# Substitutions in a minibinder against a NifU N-terminal domain protein

The target is a NIF system FeS cluster assembly NifU N-terminal domain-containing protein from Bacillota.

Target sequence (possibly a single domain): MQDEGGYVFLRLAILVERDIISQCGFYTAPEIPGSIVDAMSVIAAAAEGKAIMAAALISGESIKSALSELNLSDSELKKSADIAALMLHECLRNYSMKYNQARQERLSKAKSGQ

Starting binder sequence: PSPRRNELPKLDPADPPPDEILVRLPGIPASVLAPIEIRTIGDRGKVELVLERASPEAAREALRAA

The predicted pose of the binder on its target:
Amino acid sequence: MQDEGGYVFLRLAILVERDIISQCGFYTAPEIPGSIVDAMSVIAAAAEGKAIMAAALISGESIKSALSELNLSDSELKKSADIAALMLHECLRNYSMKYNQARQERLSKAKSGQ
Amino acid sequence: PSPRRNELPKLDPADPPPDEILVRLPGIPASVLAPIEIRTIGDRGKVELVLERASPEAAREALRAA
């Protein structure tokens, strides 16, 4: 299996300011199913303006009701919602890990520079 | 409304941004969505998650298999 990557098909980005997601945006490639595009749009709108801890509670189930107007099977709605929620949670996890790393570095530097 | 086109956030060039994180994943992870413990201390930062495959066909297959 030669899957070397290089074709970007989904993106999710958050900008965090003072523990608040001030912006959340996404990109989907043209061939992505509309249900996934709608799920990405719903989760980006739900996350924007939330504190990190509040955004962490957003789940695939919490956004399915916003997708209920789509004429799709329950399994397709669930898959689309779960993909969007997964992407958000990975963004939040990476933010938390990087922030804690940077904080520890600043604290170590401050003590050493005394 | 349905913003099929959306703008990815950018850092304000007038502010001193703390960090920008780019995470690249090869397609959709196999992991099940589960509660994630997130511990944060507020500051500024941008995190961007990027999913990619070798081709549009591979991307469609990854989404179909997920």

All structures and binding effects here are computed predictions, not experimental measurements.

## 1. By your best estimate, do p.Asp43Ile and p.Lys46Leu in the binder strengthen, weaken or preserve binding?

They weaken it, by this estimate. The binder's loop residue Asp43 forms a backbone hydrogen bond with target Arg18, whereas isoleucine rests against Tyr99 instead. In the binder's third strand, Leu46 packs against target Leu15, which lysine only grazes. The binder shifts, and its Val23 and Thr40 lose contact with the target's Asn94 and Tyr95. The new hydrophobic contacts apparently fail to repay these losses, and the starting design remains the parent sequence.

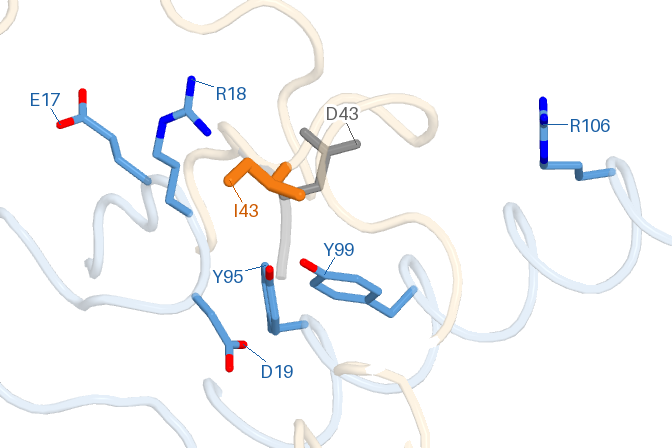
Binder substitution p.Asp43Ile near target Arg18 and Tyr99, with the old side chain gray, the new one orange and target residues blue. Only one of the repeated predictions is pictured each time, with dashes for its possible hydrogen bonds; some don't hold up in repeat predictions, and the text doesn't count them.

## 2. Are p.Pro1Asn and p.Gly45Ile likely to be harmful to binding?

No, they are predicted to be beneficial. Binder position 1 has no lasting target contact with either residue. In the third strand, Ile45 keeps glycine's backbone hydrogen bond to target Val16 and adds packing against Tyr95. Isoleucine suits strands and can cover an aromatic ring, making it the likelier contributor, though it is not tested alone. This variant becomes the parent sequence.

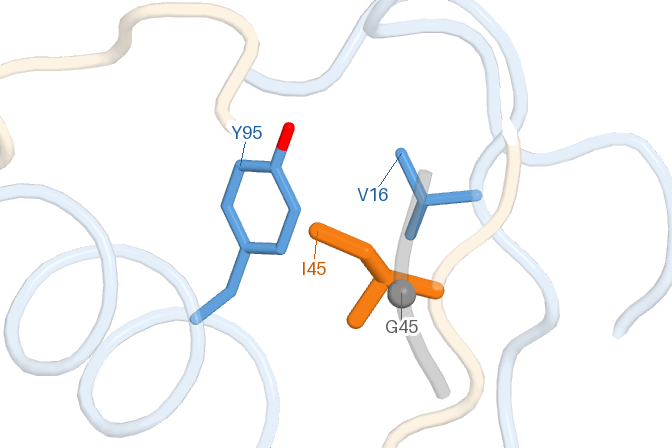
Substitution p.Gly45Ile with target Val16 and Tyr95.

## 3. Do p.Ile21Arg and p.Val47Pro cost us anything in binding?

Yes, a great deal of predicted binding is lost, and the variant cannot be placed reliably on the target. In the parent sequence, first-strand Ile21 lies against target Asn94 and Lys98. Third-strand Val47 pairs its backbone with target Ile14 and nestles among Ile14, Cys91 and Tyr95. Proline has no backbone NH to donate, so it may break the strand pairing, although the arginine could also contribute.

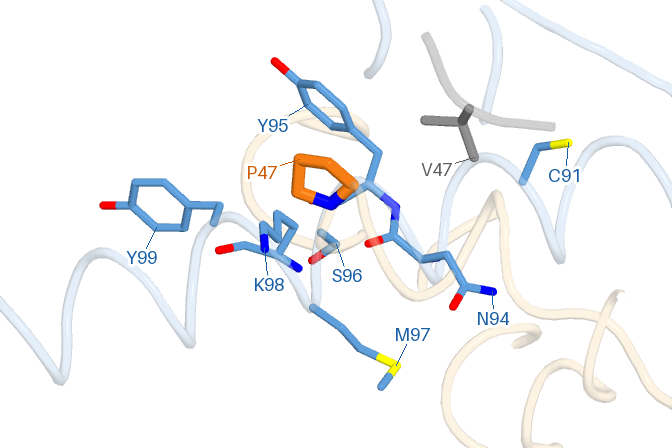
Substitution p.Val47Pro near target Cys91, Asn94 and Tyr95, with the variant overlaid on the earlier design's pose.

## 4. Would you estimate that p.Pro3Arg and p.Val47Pro strengthen, weaken or preserve binding?

They weaken it greatly, by this estimate, leaving no trustworthy binding position. The binder's Pro3 sits in a loop without a stable target contact. Suspicion therefore falls on losing Val47, with its hydrogen bonding to target Ile14 and its hydrophobic fit beside Cys91 and Tyr95.

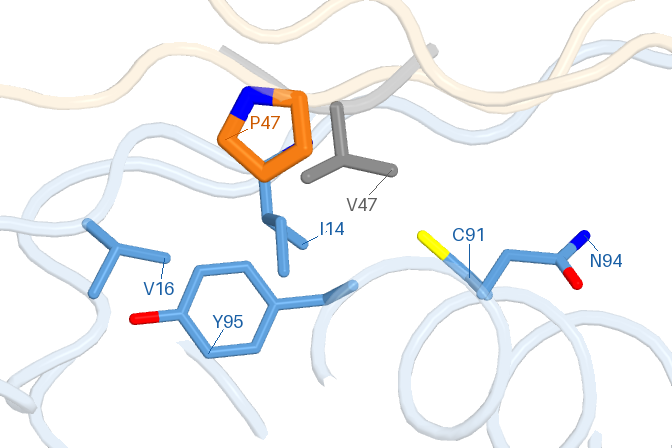
Substitution p.Val47Pro with target Ile14, Val16, Cys91 and Tyr95.

## 5. Are p.Leu8Met and p.Val47Ala likely to harm binding?

Yes, they are predicted to be very harmful, and no dependable complex emerges. The binder's loop residue Leu8 ordinarily touches target Arg11 and Phe26. Alanine at 47 can still form backbone hydrogen bonds, but it is smaller than valine and less inclined to form a strand. This suggests that filling the space beside target Ile14, Cys91 and Tyr95 matters too, though an effect of the methionine cannot be excluded.

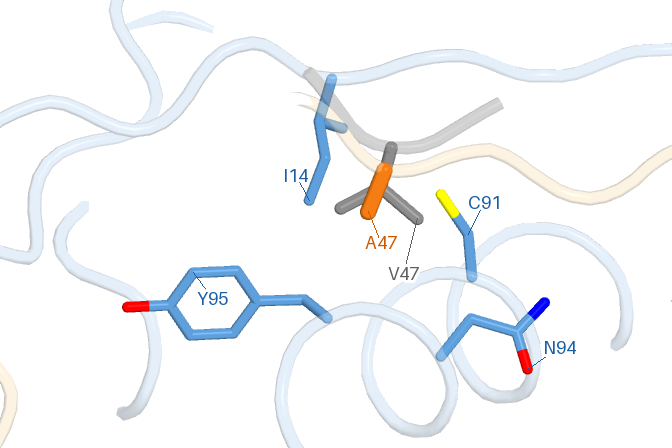
Substitution p.Val47Ala with target Ile14, Cys91, Asn94 and Tyr95.

## 6. Do p.Leu33Asp and p.Arg64Gln cost us any binding?

No cost is predicted; binding holds about level. The binder's loop residue Leu33 touches target His89, and aspartate gives up that contact. In the binder's helix, Gln64 keeps the hydrogen bond to target Lys79, which uses the binder's backbone and so presumably needs no particular side chain. With no clear gain, the parent sequence stays.

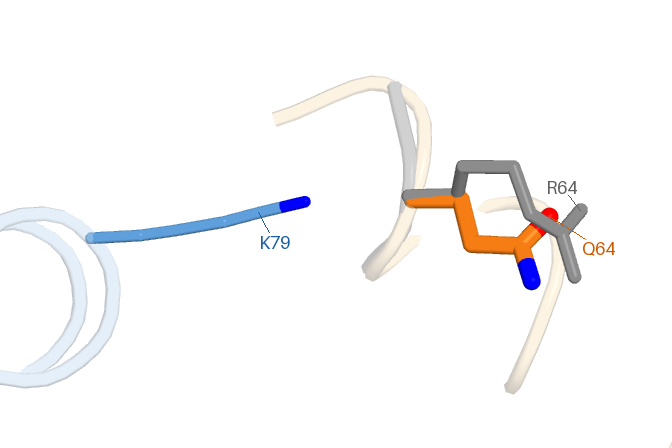
Substitution p.Arg64Gln with target Lys79.

## 7. What is your best estimate of how p.Glu48Phe and p.Leu49Met affect binding?

They weaken it severely, by this estimate, and the binder has no credible placement. Both lie in its third strand. Glu48 forms a salt bridge with target Arg11 and touches Ala13, while Leu49 pairs its backbone with Leu12 and packs against Met87 and Glu90. Phenylalanine cannot supply the negative charge, and flexible methionine may fit less snugly than leucine. Either could be responsible.

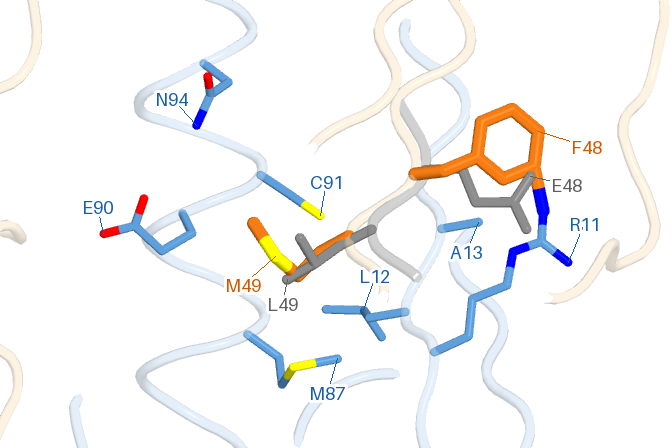
Substitutions p.Glu48Phe and p.Leu49Met with target Arg11, Leu12, Ala13, Met87 and Glu90.

## 8. Are p.Arg5Phe and p.Arg39Thr likely to be harmful to binding?

Yes, the predicted harm is large. The binder's loop residue Arg5 lies against target Phe26, but phenylalanine only brushes Ser41 and Ala45. Second-strand Arg39 rests on target Tyr99, while threonine finds no steady partner. The binder moves, and its Asn6 and Glu7 lose hydrogen bonds to target Thr28 and Phe26. Long arginine side chains can lie across aromatic rings, and new packing elsewhere seems not to replace what is lost.

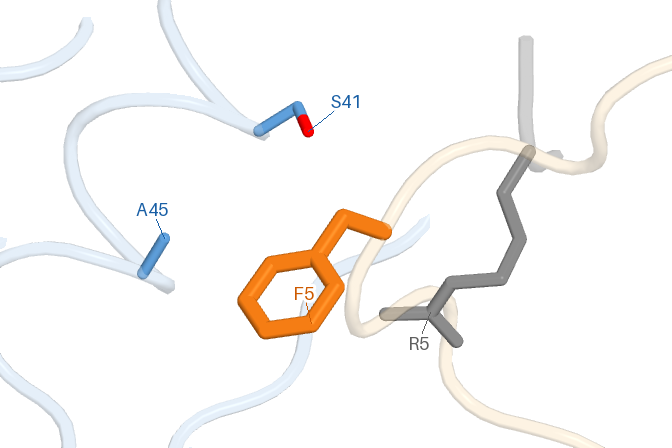
Substitution p.Arg5Phe near target Ser41 and Ala45, with the old binder overlaid on the new pose.

## 9. Is there a binding cost to p.Glu7Asp and p.Glu52Lys?

Yes, some predicted binding is lost. In the binder's opening loop, Glu7 has a backbone hydrogen bond with target Phe26, whereas aspartate only skims Gly25 and Phe26. Third-strand Lys52 touches target Gly5 and Val8 just as glutamate does. The lost hydrogen bond or the reversed charge could explain the decline, which comes despite a new salt bridge from binder Asp19 to target Lys98.

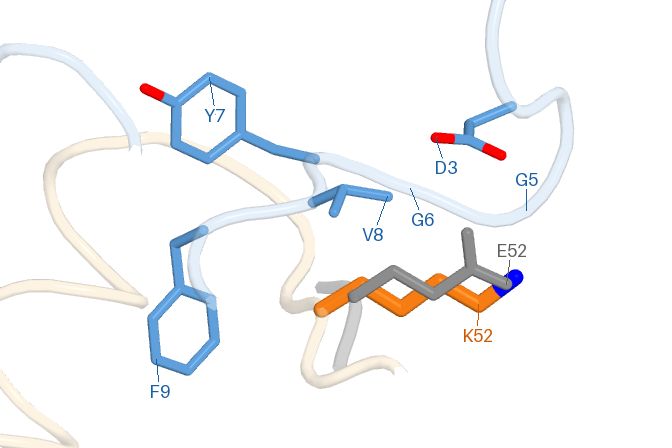
Substitution p.Glu52Lys with target Asp3, Gly5 and Val8.

## 10. By your estimate, do p.Ile36Leu and p.Glu52Lys strengthen, weaken or preserve binding?

They weaken it, by this estimate. Second-strand Ile36 hardly reaches the target, while leucine packs against its Glu90 and Asn94. Lys52 keeps target Val8 but loses Gly5, and other contacts along the target's helix rearrange. The contacts offer no clear explanation, but the lysine is shared with the previous variant and is a reasonable suspect.

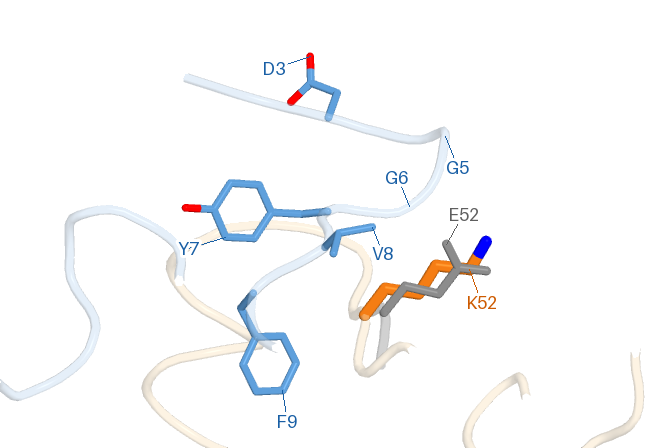
Substitution p.Glu52Lys beside target Gly5, Tyr7 and Val8.

## 11. Are p.Pro3Arg and p.Arg53Ala likely to harm binding?

No, they are predicted to help. Binder Arg3 makes glancing contact with target Asp38 and Ser41, where proline has no steady partner. In the third strand, Ala53 retains arginine's backbone pairing with target Tyr7 and packing against Phe9, and adds a backbone hydrogen bond to Gly6. Elsewhere, binder Asp19 gains a salt bridge to target Lys98 and Leu25 reaches Leu86, while Ile21 leaves Lys98. Longer strand pairing may contribute, though neither substitution is isolated. This variant is the new parent sequence.

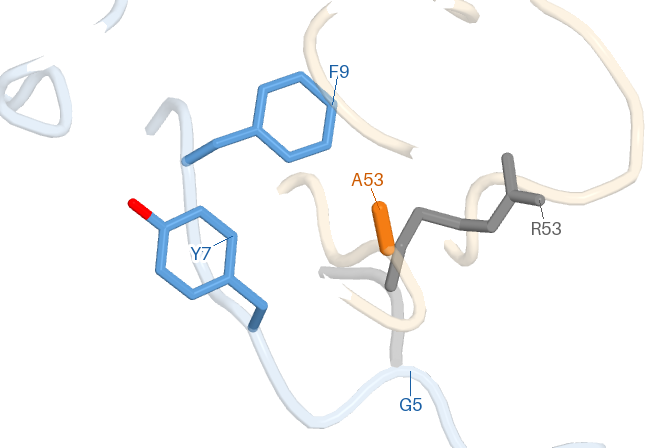
Substitution p.Arg53Ala with target Gly5, Tyr7 and Phe9.

## 12. Do p.Asp19Gln and p.Ile21Arg cost us anything in binding?

No, the variant gains predicted binding. Gln19, in a binder loop, surrenders the salt bridge to target Lys98. Arg21 hydrogen-bonds to target Asn94, which isoleucine now scarcely reaches, and binder Ile38 also settles against Asn94. A long hydrogen-bond donor plausibly suits this polar spot, and its presence here points to proline as the problem in variant 3. Although binder Asn6 and Glu7 lose their hydrogen bonds to the target, both substitutions pass into the parent sequence.

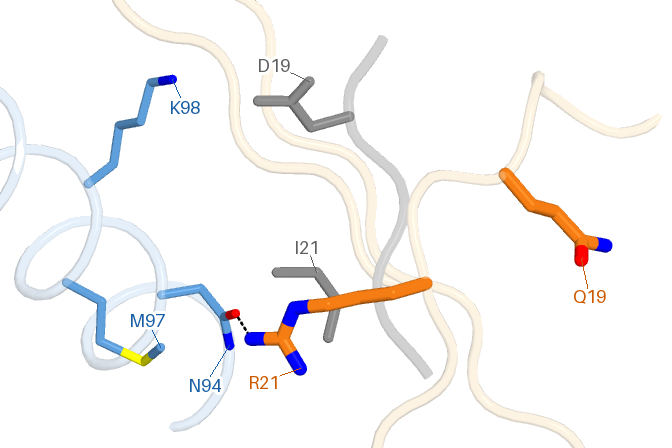
Substitutions p.Asp19Gln and p.Ile21Arg with target Asn94, Met97 and Lys98.

## 13. Would you expect p.Ile41Ala and p.Val47Pro to strengthen, weaken or preserve binding?

They are expected to weaken it sharply, and the binder's position becomes uncertain. Its second-strand Ile41 has no lasting target contact in this parent sequence. The likelier cause is proline disrupting both the pairing with target Ile14 and the packing that Val47 supplies.

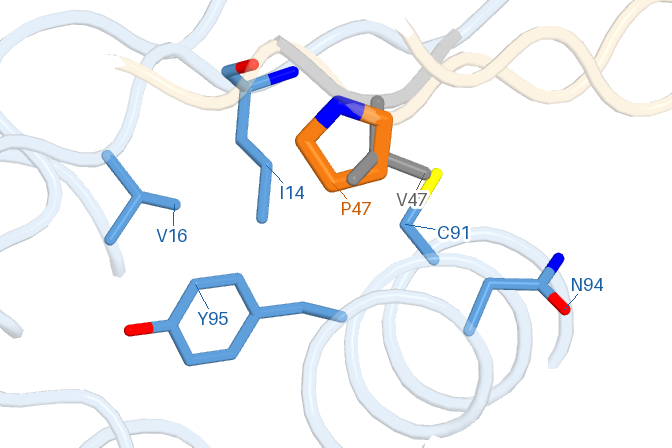
Substitution p.Val47Pro beside target Ile14, Cys91 and Tyr95.

## 14. Are p.Asp15Glu and p.Val47Pro likely to be harmful to binding?

Yes, severe harm is predicted, with no reliable placement on the target. The binder's loop residue Asp15 has no regular partner there, and glutamate preserves its charge. With so mild a companion substitution, replacing Val47 between target Ile14, Cys91 and Tyr95 is again the probable cause.

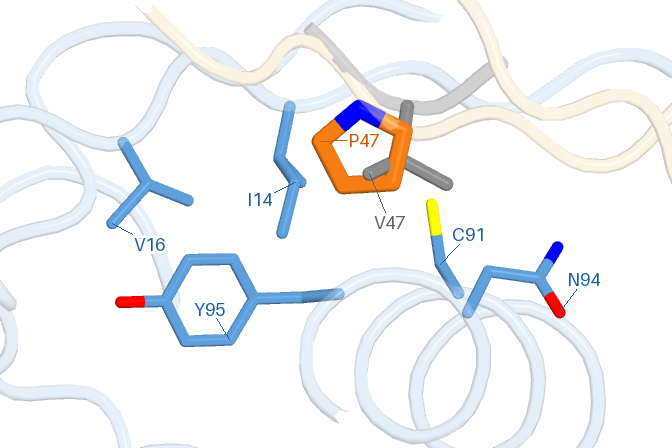
Substitution p.Val47Pro among target Ile14, Val16, Cys91, Asn94 and Tyr95.

## 15. Do p.Leu25Phe and p.Glu52Tyr cost us any binding?

Yes, much predicted binding is lost. In a binder loop, Phe25 keeps leucine's contacts with target Leu86 and Glu90 and adds Met87, while binder Ile28 loses Leu86. Tyr52 extends beyond target Val8 to Gly5 and Gly6. The added contacts do not explain so large a drop. The bulky phenylalanine may crowd its neighbours, or the negative charge at 52 may matter, as would also fit both lysine variants.

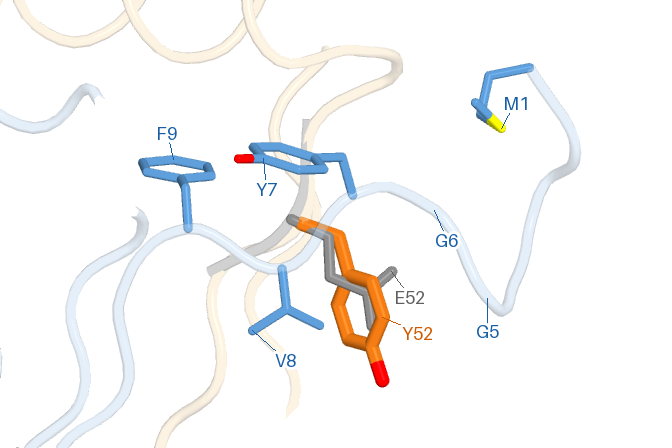
Substitution p.Glu52Tyr with target Gly5, Gly6 and Val8.

## 16. What is your best estimate of the effect of p.Leu8Val and p.Leu51Ile on binding?

They weaken it, by this estimate. Neither leucine nor valine at binder position 8 holds a target contact here. Third-strand Ile51 preserves leucine's backbone pairing with target Phe9 and Leu10, and its packing against those residues and Met87. The contacts leave the decline unexplained, though isoleucine's different branching may fit this hydrophobic patch less well.

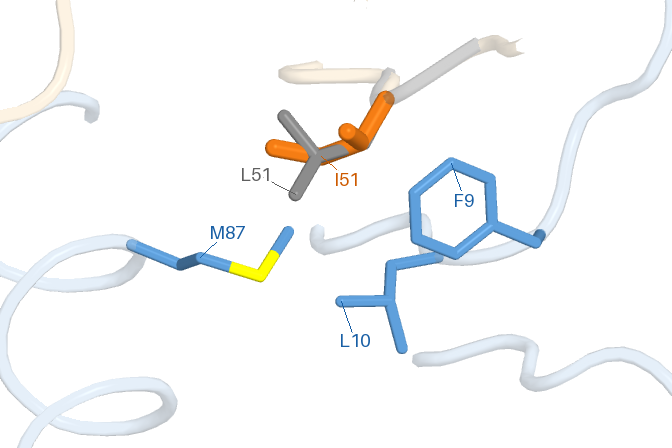
Substitution p.Leu51Ile with target Phe9, Leu10 and Met87.

## 17. Are p.Ile36Asn and p.Leu63Val likely to harm binding?

Yes, they are predicted to be very harmful. The binder's Ile36 now packs against target Glu90 and Asn94, and asparagine hydrogen-bonds to both. In the binder's helix, Val63 keeps leucine's contacts with the target's Phe9 and Ile36 but trades Ile32 for Pro33. Valine is shorter and less suited to helices, while asparagine is less suited to strands than isoleucine. Either may outweigh the new hydrogen bonds.

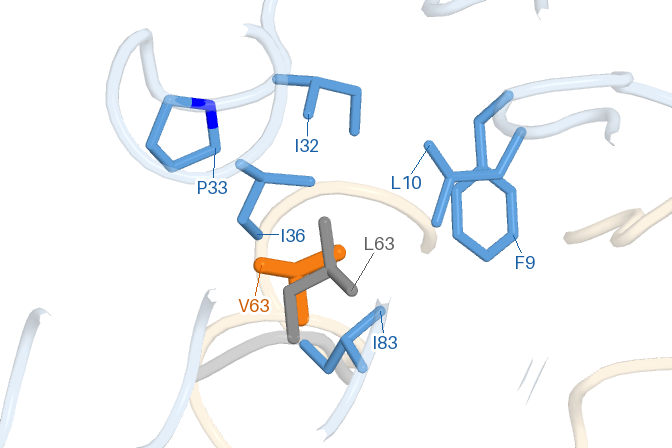
Substitution p.Leu63Val with target Phe9, Ile32, Pro33 and Ile36.

## Which design comes out best?

Variant 12 does, with a confidently modelled interface and far better predicted binding than the starting design. It carries p.Pro1Asn, p.Pro3Arg, p.Asp19Gln, p.Ile21Arg, p.Gly45Ile and p.Arg53Ala.

Final binder sequence: NSRRRNELPKLDPADPPPQERLVRLPGIPASVLAPIEIRTIGDRIKVELVLEAASPEAAREALRAA

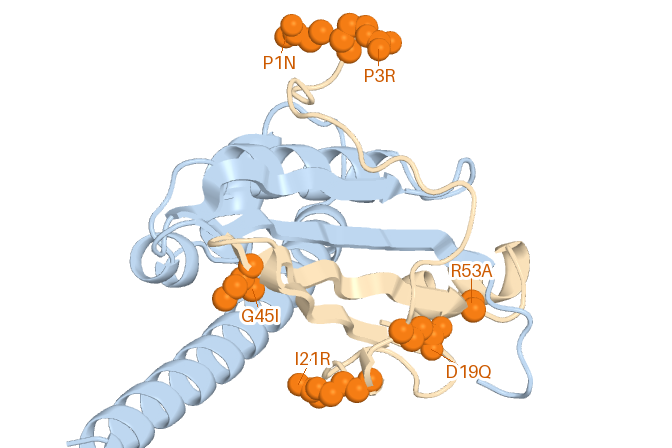
The whole final complex, with the target pale blue, the binder pale orange and side chains that differ from the start as orange spheres.

## What does this target want from a binder?

The predictions favor an unbroken binder strand, positions 45 to 53, paired with the target's strand from Val16 back to Tyr7. Its hydrophobic side chains carry the interface: Ile45 against target Tyr95, Val47 among Ile14, Cys91 and Tyr95, Leu49 against Met87, and Leu51 against Phe9, Leu10 and Met87. Acidic Glu48 meets target Arg11, glutamate is favored at 52, and a small alanine suffices at 53.

Around that strand, the predictions favor a hydrogen-bond donor such as Arg21 facing target Asn94, and aliphatic Leu25, Ile36 and Ile38 along the same target helix. They also favor leucine at 63, beside the target's Phe9, Ile32 and Ile36. Binder positions 33 and 64 appear tolerant.

The predictions argue most consistently against replacing Val47 with proline or alanine, and also disfavor lysine or tyrosine at 52. Added contacts alone do not ensure better predicted binding. Because the substitutions come in pairs, each preference for a single residue remains an inference.